The starting design is a 90-residue, three-helix minibinder modelled against the arsenic resistance protein ArsH from Pseudomonadota. Its first helix lies along a largely nonpolar surface of the target, with the other two adding contacts at the edges. All structures and binding changes described here are computed predictions, not observations.

Target: MPKESVLSDLPNILPDALHVPERSKLSAPESTHRPRILLLHGSLRKVSYSRLLTQEAARLLEHFGAETRIYDPAGLPLPDDAPIDHPKVQELRDLSLWSEGQVWTSPERHGAMTGVMKSQIDWIPLAMGAIRPTQGRTLAVMQVSGGSQSFNAVNQMRVLGRWMRMVTIPNQSSVASSTSTAV

Starting design: GFRQVLNVLFILLMSVVAFRLTQARSEEQIDAIERLTNEFLAQMYNRSIAHLEETGDLELAAAVRRDSRRNARSFQEMARRARRALRRRQ

Computed backbone of the complex, before any changes:
Amino acid sequence: MPKESVLSDLPNILPDALHVPERSKLSAPESTHRPRILLLHGSLRKVSYSRLLTQEAARLLEHFGAETRIYDPAGLPLPDDAPIDHPKVQELRDLSLWSEGQVWTSPERHGAMTGVMKSQIDWIPLAMGAIRPTQGRTLAVMQVSGGSQSFNAVNQMRVLGRWMRMVTIPNQSSVASSTSTAV
Amino acid sequence: GFRQVLNVLFILLMSVVAFRLTQARSEEQIDAIERLTNEFLAQMYNRSIAHLEETGDLELAAAVRRDSRRNARSFQEMARRARRALRRRQ
């Protein structure tokens, strides 16, 4: 079920102060399709801030004029533990080919992105036949942290994006869970 | 807080805009993307700042204004890089 919007539900948002223009203004006049954005998140928990942030990012991106897909990492095997024709692996690779940009949102665990996040990235190859599924595509990175604000996960994801030849947005976001309880 | 939410919105907007910049095949297309993006950013930040000032939250308004200027420079650099890349191809 699609959700209405998480921006009004975020504890620190001032809804009356927030203005989001109509999505159609972001479409280039000569574009043949909406920007295709794949969103990955680094949690298997049903209730996690990184999953909720990813869901709301997708809604906002659609409001800005993008077409979005969120990959559900549940059931994705470890990269060395399954054949490439595994249905979850094929789904991820198909979404990577479909996408023109990606958003990666991970919790920080032990000073790094989660194993769930890294495992998804590991399944996305540098080449799929004649096509490079990530080269030249855009990347935005975000993280959530369990205490004080930290940047270790986003910094590591930027390194991966550079390695995969993505065009990473210079800005990044780190949301500390302590700020999420400020309301 | 509120500034973090605005930063998330900016990042998501840039993910769409950055893709459009990579598709541009002429300086006219980059100019159009830049104009529309600047209008979008002005609406997002200036209305937020005006609301905070009207409600007396002047410290937060000042902080958001600083964020707006920094983020506008970041976008301007993205657009400049796109122009350079386009010119090298021509």
């Amino acid at each position: 079920m699609p959700k209405e919007s998480v921006l009004s539900d975020l504890p620190n948002i001032l809804p009356d102060a927030l203005h989001v223009p109509e999505r159609s203004k972001l479409s280039a006049p000569e574009s043949t399709h909406r920007p295709r954005i794949l969103l990955l998140h680094g949690s298997l928990r049903k209730v996690s801030y990184s999953r909720l942030l990813t869901q709301e990012a997708a809604r906002l991106l659609e409001h800005f004029g993008a077409e979005t897909r969120i990959y559900d990492p549940a059931g994705l095997p470890l990269p060395d533990d399954a054949p490439i024709d595994h249905p979850k692996v094929q789904e991820l690779r198909d979404l990577s080919l479909w996408s023109e940009g990606q958003v990666w949102t991970s919790p920080e665990r032990h000073g790094a992105m989660t194993g769930v996040m890294k495992s998804q990235i590991d399944w996305i190859p540098l080449a799929m036949g004649a096509i490079r599924p990530t080269q030249g595509r855009t990347l935005a990175v975000m993280q959530v942290s369990g205490g004080s604000q930290s940047f270790n996960a986003v910094n590591q994801m930027r390194v991966l994006g550079r390695w995969m030849r993505m065009v990473t947005i210079p800005n990044q976001s780190s949301v500390a869970s302590s700020t999420s309880t400020a309301v | 807080g509120f500034r973090q939410v605005l930063n998330v919105l900016f990042i998501l907007l840039m993910s769409v805009v950055a893709f459009r910049l990579t598709q541009a095949r002429s300086e006219e297309q980059i100019d159009a993307i830049e104009r529309l993006t600047n209008e979008f950013l002005a609406q997002m930040y200036n209305r937020s700042i005006a609301h905070l000032e009207e409600t007396g939250d002047l410290e937060l308004a000042a902080a958001v204004r600083r964020d707006s200027r920094r983020n506008a420079r970041s976008f301007q650099e993205m657009a400049r890089r796109a122009r350079r890349a386009l010119r090298r191809r021509q």

In the middle of helix 1, binder Val8, Leu9, Leu12 and Leu13 meet a patch that includes target Leu60, Leu61, Phe64 and Met142. Helix 2 follows the target's N-terminal region, and helix 3 forms hydrogen bonds with target Asn171. Each mutant is built on and compared with the best design so far, called the current lead.

The first mutant, Val5Glu, replaces a helix 1 valine that rests against target Ile13. The substitution is predicted to be deleterious. No reliable bound arrangement emerges, but the likely cost is a carboxylate placed beside nonpolar side chains and near the like charge of target Glu56.

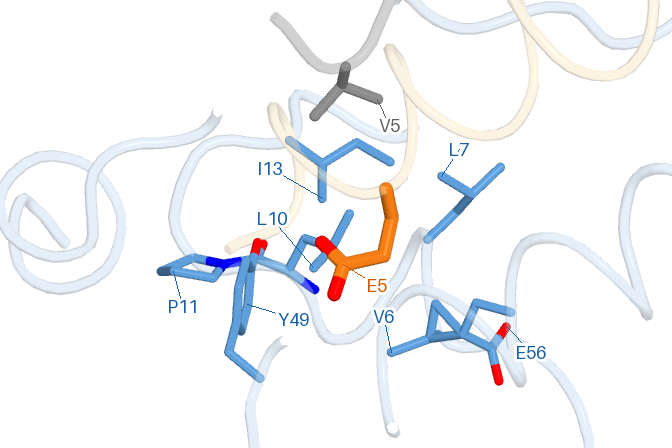
Val5Glu laid onto the lead's pose near target Ile13 and Glu56, with the old side chain gray, the new one orange and target residues blue. Each close-up shows one of several predicted models, with close polar atoms joined by dashes; the text counts only contacts that most of the models share.

Leu12Ile alters a central helix 1 residue that touches target Ala57, Leu60, Leu61 and Phe64. This mutant is expected to be a weaker binder, and its placement is uncertain. Because the two side chains are isomers, shape is the probable cause: isoleucine branches next to the backbone, which suits a helix less well and may crowd a close interface.

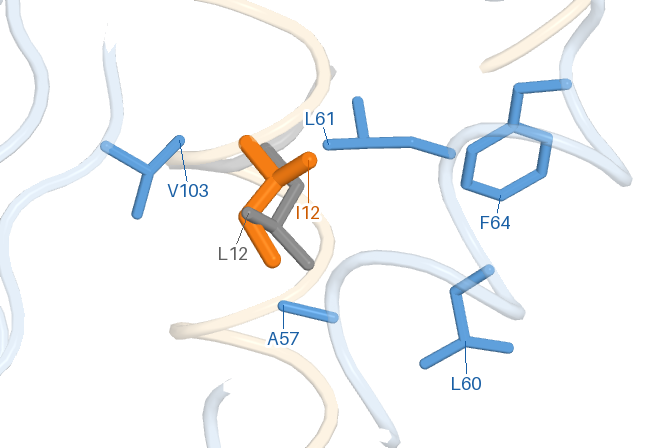
Leu12Ile among target Ala57, Leu60, Leu61 and Phe64.

On helix 2, Phe40Leu removes a ring lying against target Pro21, Leu26 and Phe64. The change is expected to reduce affinity. The complex cannot be modelled with confidence, so it is unclear whether the trouble lies at the interface or in the binder's own packing.

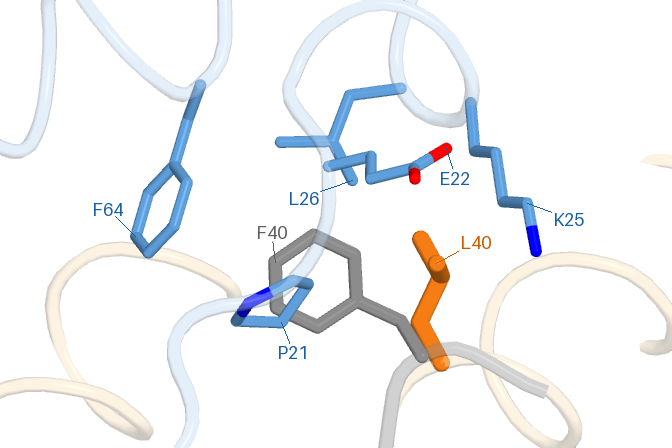
Phe40Leu beside target Pro21, Lys25, Leu26 and Phe64.

The next mutant combines Phe2Val, Gln4Phe and Ser74Tyr. At the start of helix 1, binder Phe2 touches target Leu14 and Ala17, and binder Gln4 hydrogen-bonds to the backbone of target Ser174. On helix 3, binder Ser74 bonds to target Asn171. The combination is predicted to be deleterious and yields no dependable pose. Trading two hydrogen-bonding residues for bulky rings may contribute, though no single substitution can be blamed.

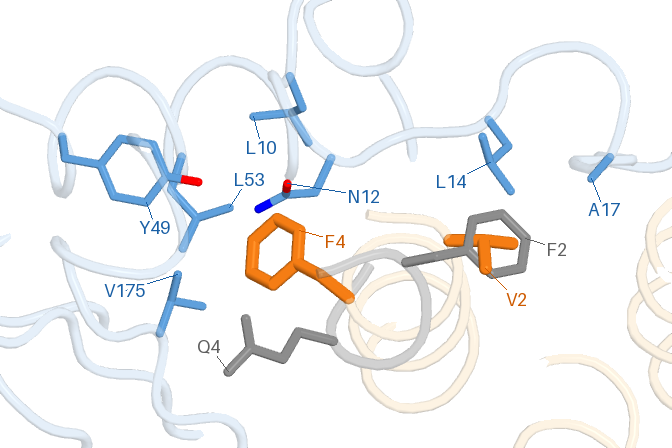
Gln4Phe and Phe2Val laid onto the lead's pose near target Leu14, Ala17, Tyr49 and Val175.

His51Phe exchanges a helix 2 ring that sits against target Asp16 and Ala17. Weaker binding is expected, with no well-defined complex. One possibility is that this edge position, next to an aspartate, prefers a ring bearing a polar group.

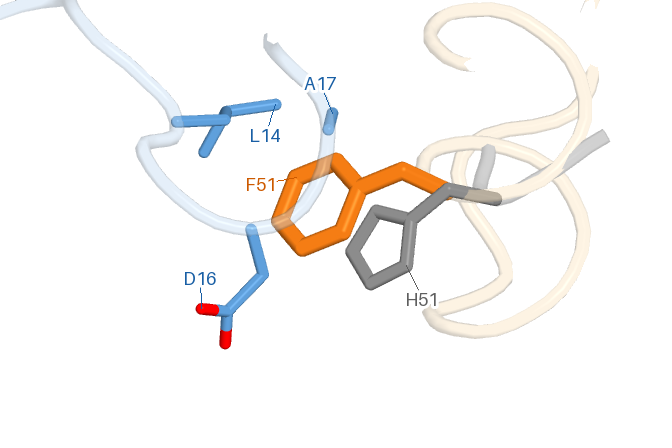
His51Phe laid onto the lead's pose beside target Leu14, Asp16 and Ala17.

Val8Arg, Phe19Tyr and His51Asp come together. In the current lead, the valine contacts target Met142, the phenylalanine meets target Pro35 and Glu100, and the histidine touches target Asp16 and Ala17. The set is expected to reduce affinity, and the binding mode is unresolved. An arginine buried in a nonpolar patch and an aspartate brought near target Asp16 are both plausible liabilities, but their effects cannot be separated.

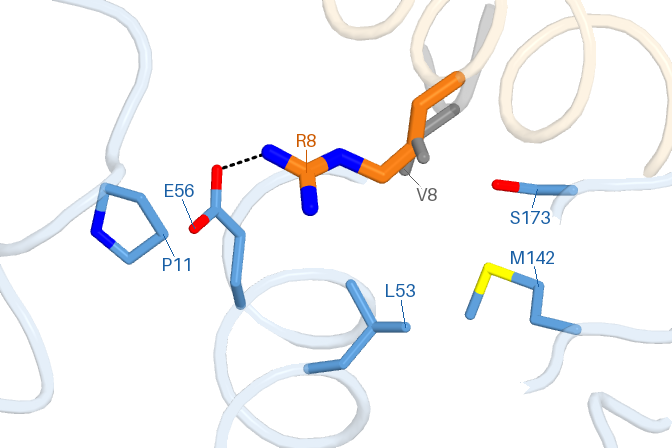
Val8Arg near target Leu53, Glu56, Met142 and Ser173.

Phe2Tyr, Gln4Leu and Leu13Ile all fall in helix 1. The original residues engage, respectively, target Leu14 and Ala17, the backbone of target Ser174, and target Leu26 and Phe64. Together the substitutions are predicted to be deleterious, so the starting design remains the lead. Without a trustworthy structure, the loss of the glutamine's hydrogen bond and the added branching near the backbone are only candidate causes.

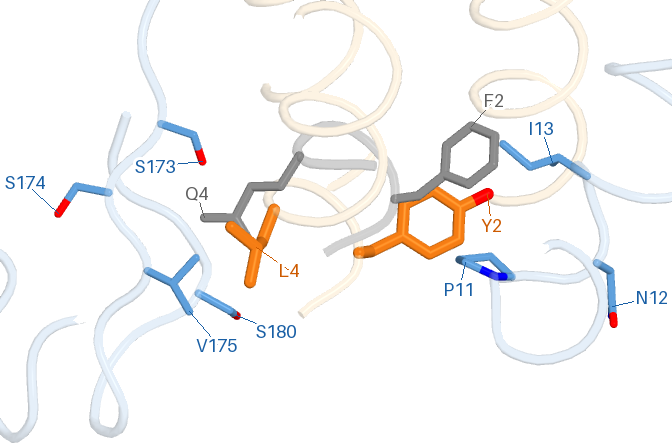
Gln4Leu and Phe2Tyr with target Asn12, Ile13, Ser174 and Val175.

Arg20Tyr, near the end of helix 1, replaces an arginine that hydrogen-bonds to target Ser31 and the backbone of target His33 while leaning on target Pro35. It is predicted to be strongly beneficial and becomes the current lead. The tyrosine keeps the proline contact and also lies against target Arg23, Leu26 and Ser27. Its broad, rigid ring probably gains more by covering this surface than the flexible arginine does from hydrogen bonds, for which water competes.

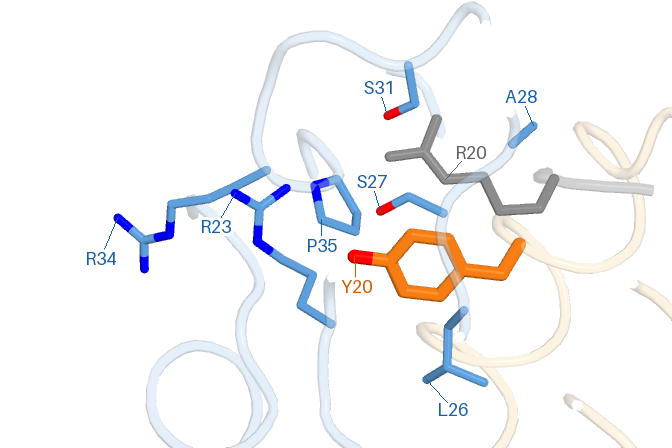
Arg20Tyr among target Arg23, Leu26, Ser27, Ser31 and Pro35.

Arg47Trp changes a helix 2 residue that now touches target Ala17. The predicted effect is neutral, and the arginine stays. The tryptophan meets target Ile13 instead, while binder Gln29 gains a hydrogen bond to the backbone of target Leu26 and binder Phe40 reaches target Val20. The ring seems to trade one peripheral contact for another without net benefit.

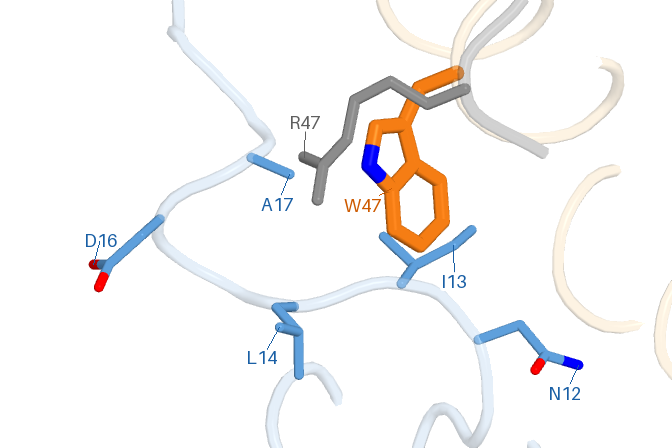
Arg47Trp near target Ile13, Leu14, Asp16 and Ala17.

Phe19Val shortens the helix 1 side chain facing target Pro35 and Glu100. It is expected to enhance affinity greatly and is carried forward with Arg20Tyr. Valine retains both partners. About a turn farther along, binder Thr22 now touches target Thr138 and Val167, and binder Gln23 hydrogen-bonds to target Glu100. This suggests that the phenyl ring props the end of the helix away from the target, whereas valine lets it settle.

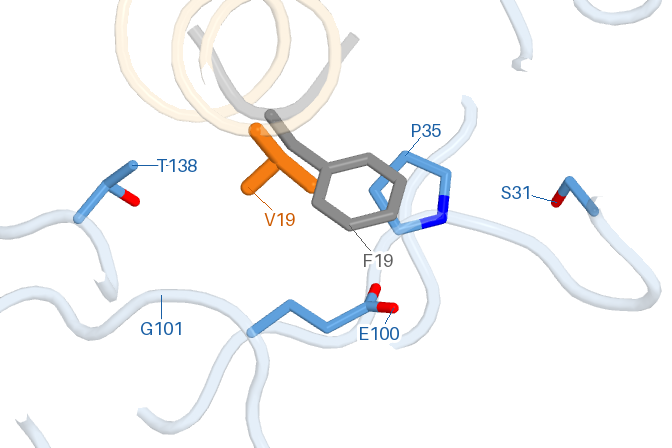
Phe19Val beside target Pro35, Glu100, Gly101 and Thr138.

Leu9Ala, Leu12Ala and Phe40Ala trim the middle of the interface. In the current lead, binder Leu9 touches target Ile13 and Leu60, binder Leu12 meets target Ala57, Leu60 and Leu61, and binder Phe40 covers target Leu18 through Pro21 as well as Phe64. The triple mutant is expected to be a stronger binder and takes over as the lead.

Binder Ala9 still touches target Leu60, binder Ala12 fits against target Leu60, Leu61 and Phe64, and binder Ala40 meets target Pro21. Binder Val8 gains target Leu53 and Ala57, and binder Phe2 gains target Leu14, although some contacts lapse, including that of binder Thr22 with target Thr138. Small, helix-favoring side chains may let the binder seat more closely on the target's bulky ones. The earlier Leu12Ile and Phe40Leu, made in a different background, open little such room. The credit belongs to the three alanines as a group.

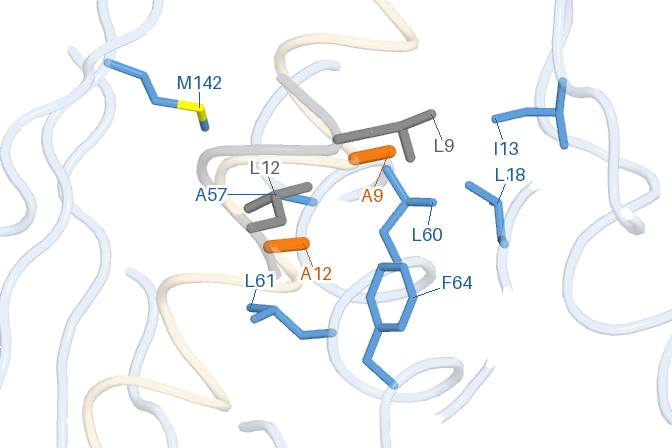
Leu12Ala and Leu9Ala facing target Ile13, Ala57, Leu60, Leu61 and Phe64.

Val5Lys returns to the helix 1 valine, which now contacts target Asn12 and Ile13. The substitution is predicted to be neutral and is not retained. Lysine lies along target Asn12, hydrogen-bonds to the backbone of target Pro11 and forms a salt bridge with target Glu56. That acidic neighbor may explain why lysine is tolerated where glutamate is not, while the cost of desolvating and ordering the long side chain could cancel the gain.

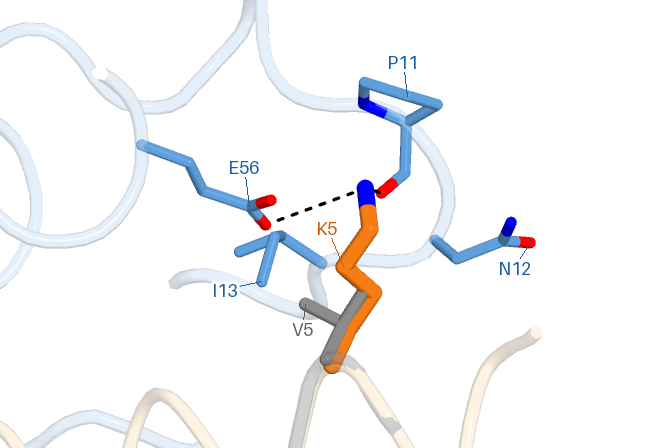
Val5Lys with target Pro11, Asn12, Ile13 and Glu56.

Gln29Glu, early in helix 2, alters a residue that hydrogen-bonds to the backbone of target Leu26 and Ser27. Expected affinity is about the same, and the lead keeps its glutamine. Glutamate loses those bonds and only grazes target Pro29, which implies that they contribute little at this margin of the interface.

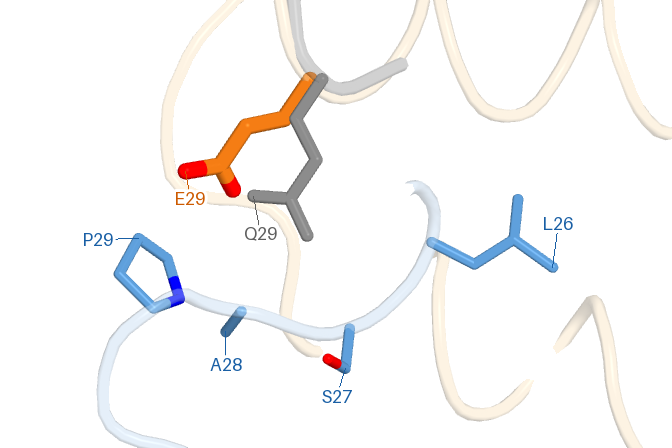
Gln29Glu alongside target Leu26, Ser27, Ala28 and Pro29.

Phe10Tyr adds a hydroxyl to the helix 1 ring resting on target Asn171. It is predicted to be neutral, leaving the lead unchanged. The ring keeps the same partner, with minor reshuffling elsewhere, and the hydroxyl apparently finds nothing on the target to bond with.

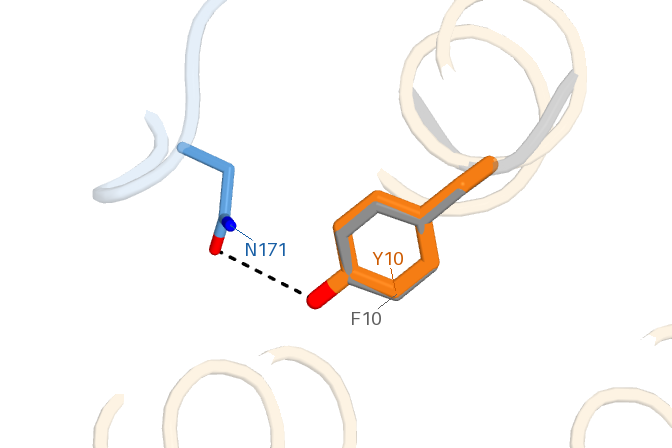
Phe10Tyr next to target Asn171.

His51Tyr replaces the helix 2 histidine, which in the current lead touches target Leu14. No appreciable change in affinity is expected, so histidine stays. Tyrosine makes the same contact. Its tolerance fits a preference for a polar ring here, although His51Phe belongs to a different background and the comparison is indirect.

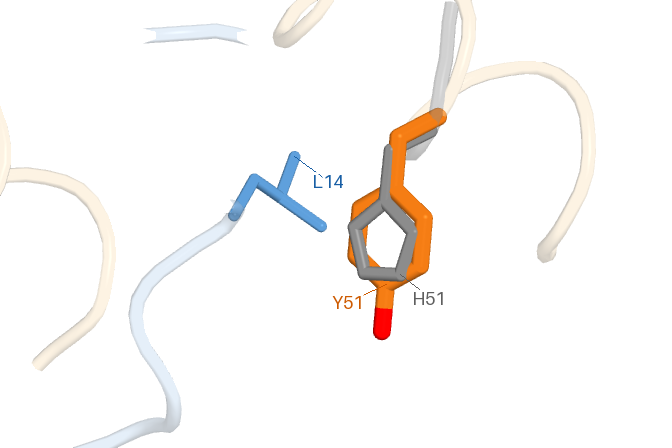
His51Tyr next to target Leu14.

Leu13Phe enlarges a helix 1 residue in contact with target Pro21 and Phe64. The mutant is expected to bind about as well as the lead and is set aside. Phenylalanine keeps both partners, and binder Ala9 picks up target Leu18. The site appears to have room for a ring without rewarding it.

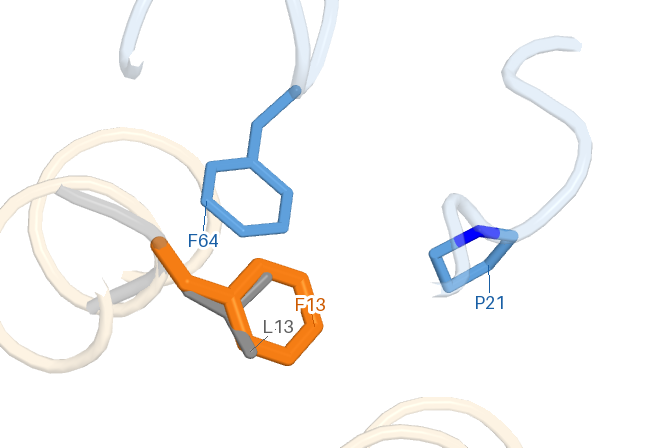
Leu13Phe with target Pro21 and Phe64.

Phe2Leu and Phe10Arg in helix 1 are joined by Ile33Phe in helix 2. The original residues touch target Leu14, Asn171 and Leu26, respectively. This combination is predicted to be deleterious and is dropped. The leucine shifts to target Asn12 and Ile13, the arginine scarcely reaches target Asn171, and the new phenylalanine stays on target Leu26. Although new contacts form with target Met142 and Ile37, binder Met14 and Ala18 lose target Ile169, and binder Thr22 loses target Val167. Looser packing along that loop may explain the result, but it cannot be assigned to one substitution.

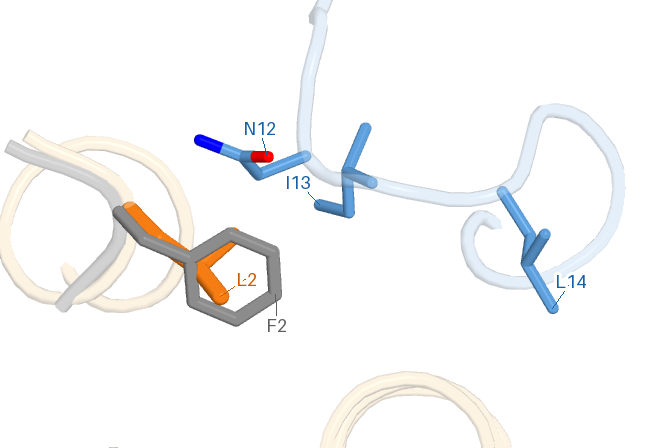
Phe2Leu near target Asn12, Ile13 and Leu14.

The best design overall carries Leu9Ala, Leu12Ala, Phe19Val, Arg20Tyr and Phe40Ala. It is expected to be a much stronger binder than the starting design, and its interface is predicted with confidence.

Final design: GFRQVLNVAFIALMSVVAVYLTQARSEEQIDAIERLTNEALAQMYNRSIAHLEETGDLELAAAVRRDSRRNARSFQEMARRARRALRRRQ

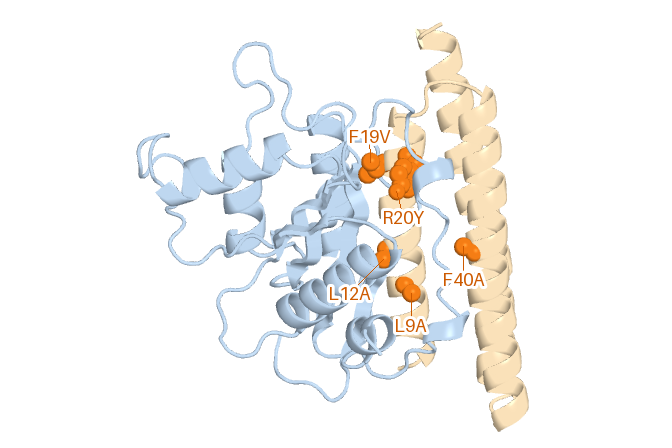
The final complex, with the target pale blue, the binder pale orange and the side chains that differ from the start shown as orange spheres.

Against ArsH, the predictions favor a closely seated helix 1 with a compact nonpolar face. The clearest preferences are tyrosine at binder position 20, against target Leu26 and Pro35, and valine rather than a large ring at position 19, where the neighboring binder Thr22 and Gln23 can then engage. Alanines at binder positions 9, 12 and 40 are favored as a set, opposite target Leu60, Leu61, Phe64 and Pro21. Around them, the best design keeps hydrophobic residues at positions 8 and 13, packing along target Val167 and Ile169, and hydrogen bonds to target Asn171 and Gln172.

The edges are more permissive, accepting lysine at binder position 5, glutamate at 29, tryptophan at 47 and tyrosine at 10 or 51 without predicted gain. At least in the starting background, the predictions disfavor glutamate at binder position 5, isoleucine at 12, leucine at 40 and phenylalanine at 51. Overall, they reward side chains sized to let their neighbors reach the target more than they reward extra bulk or additional polar bonds at the rim.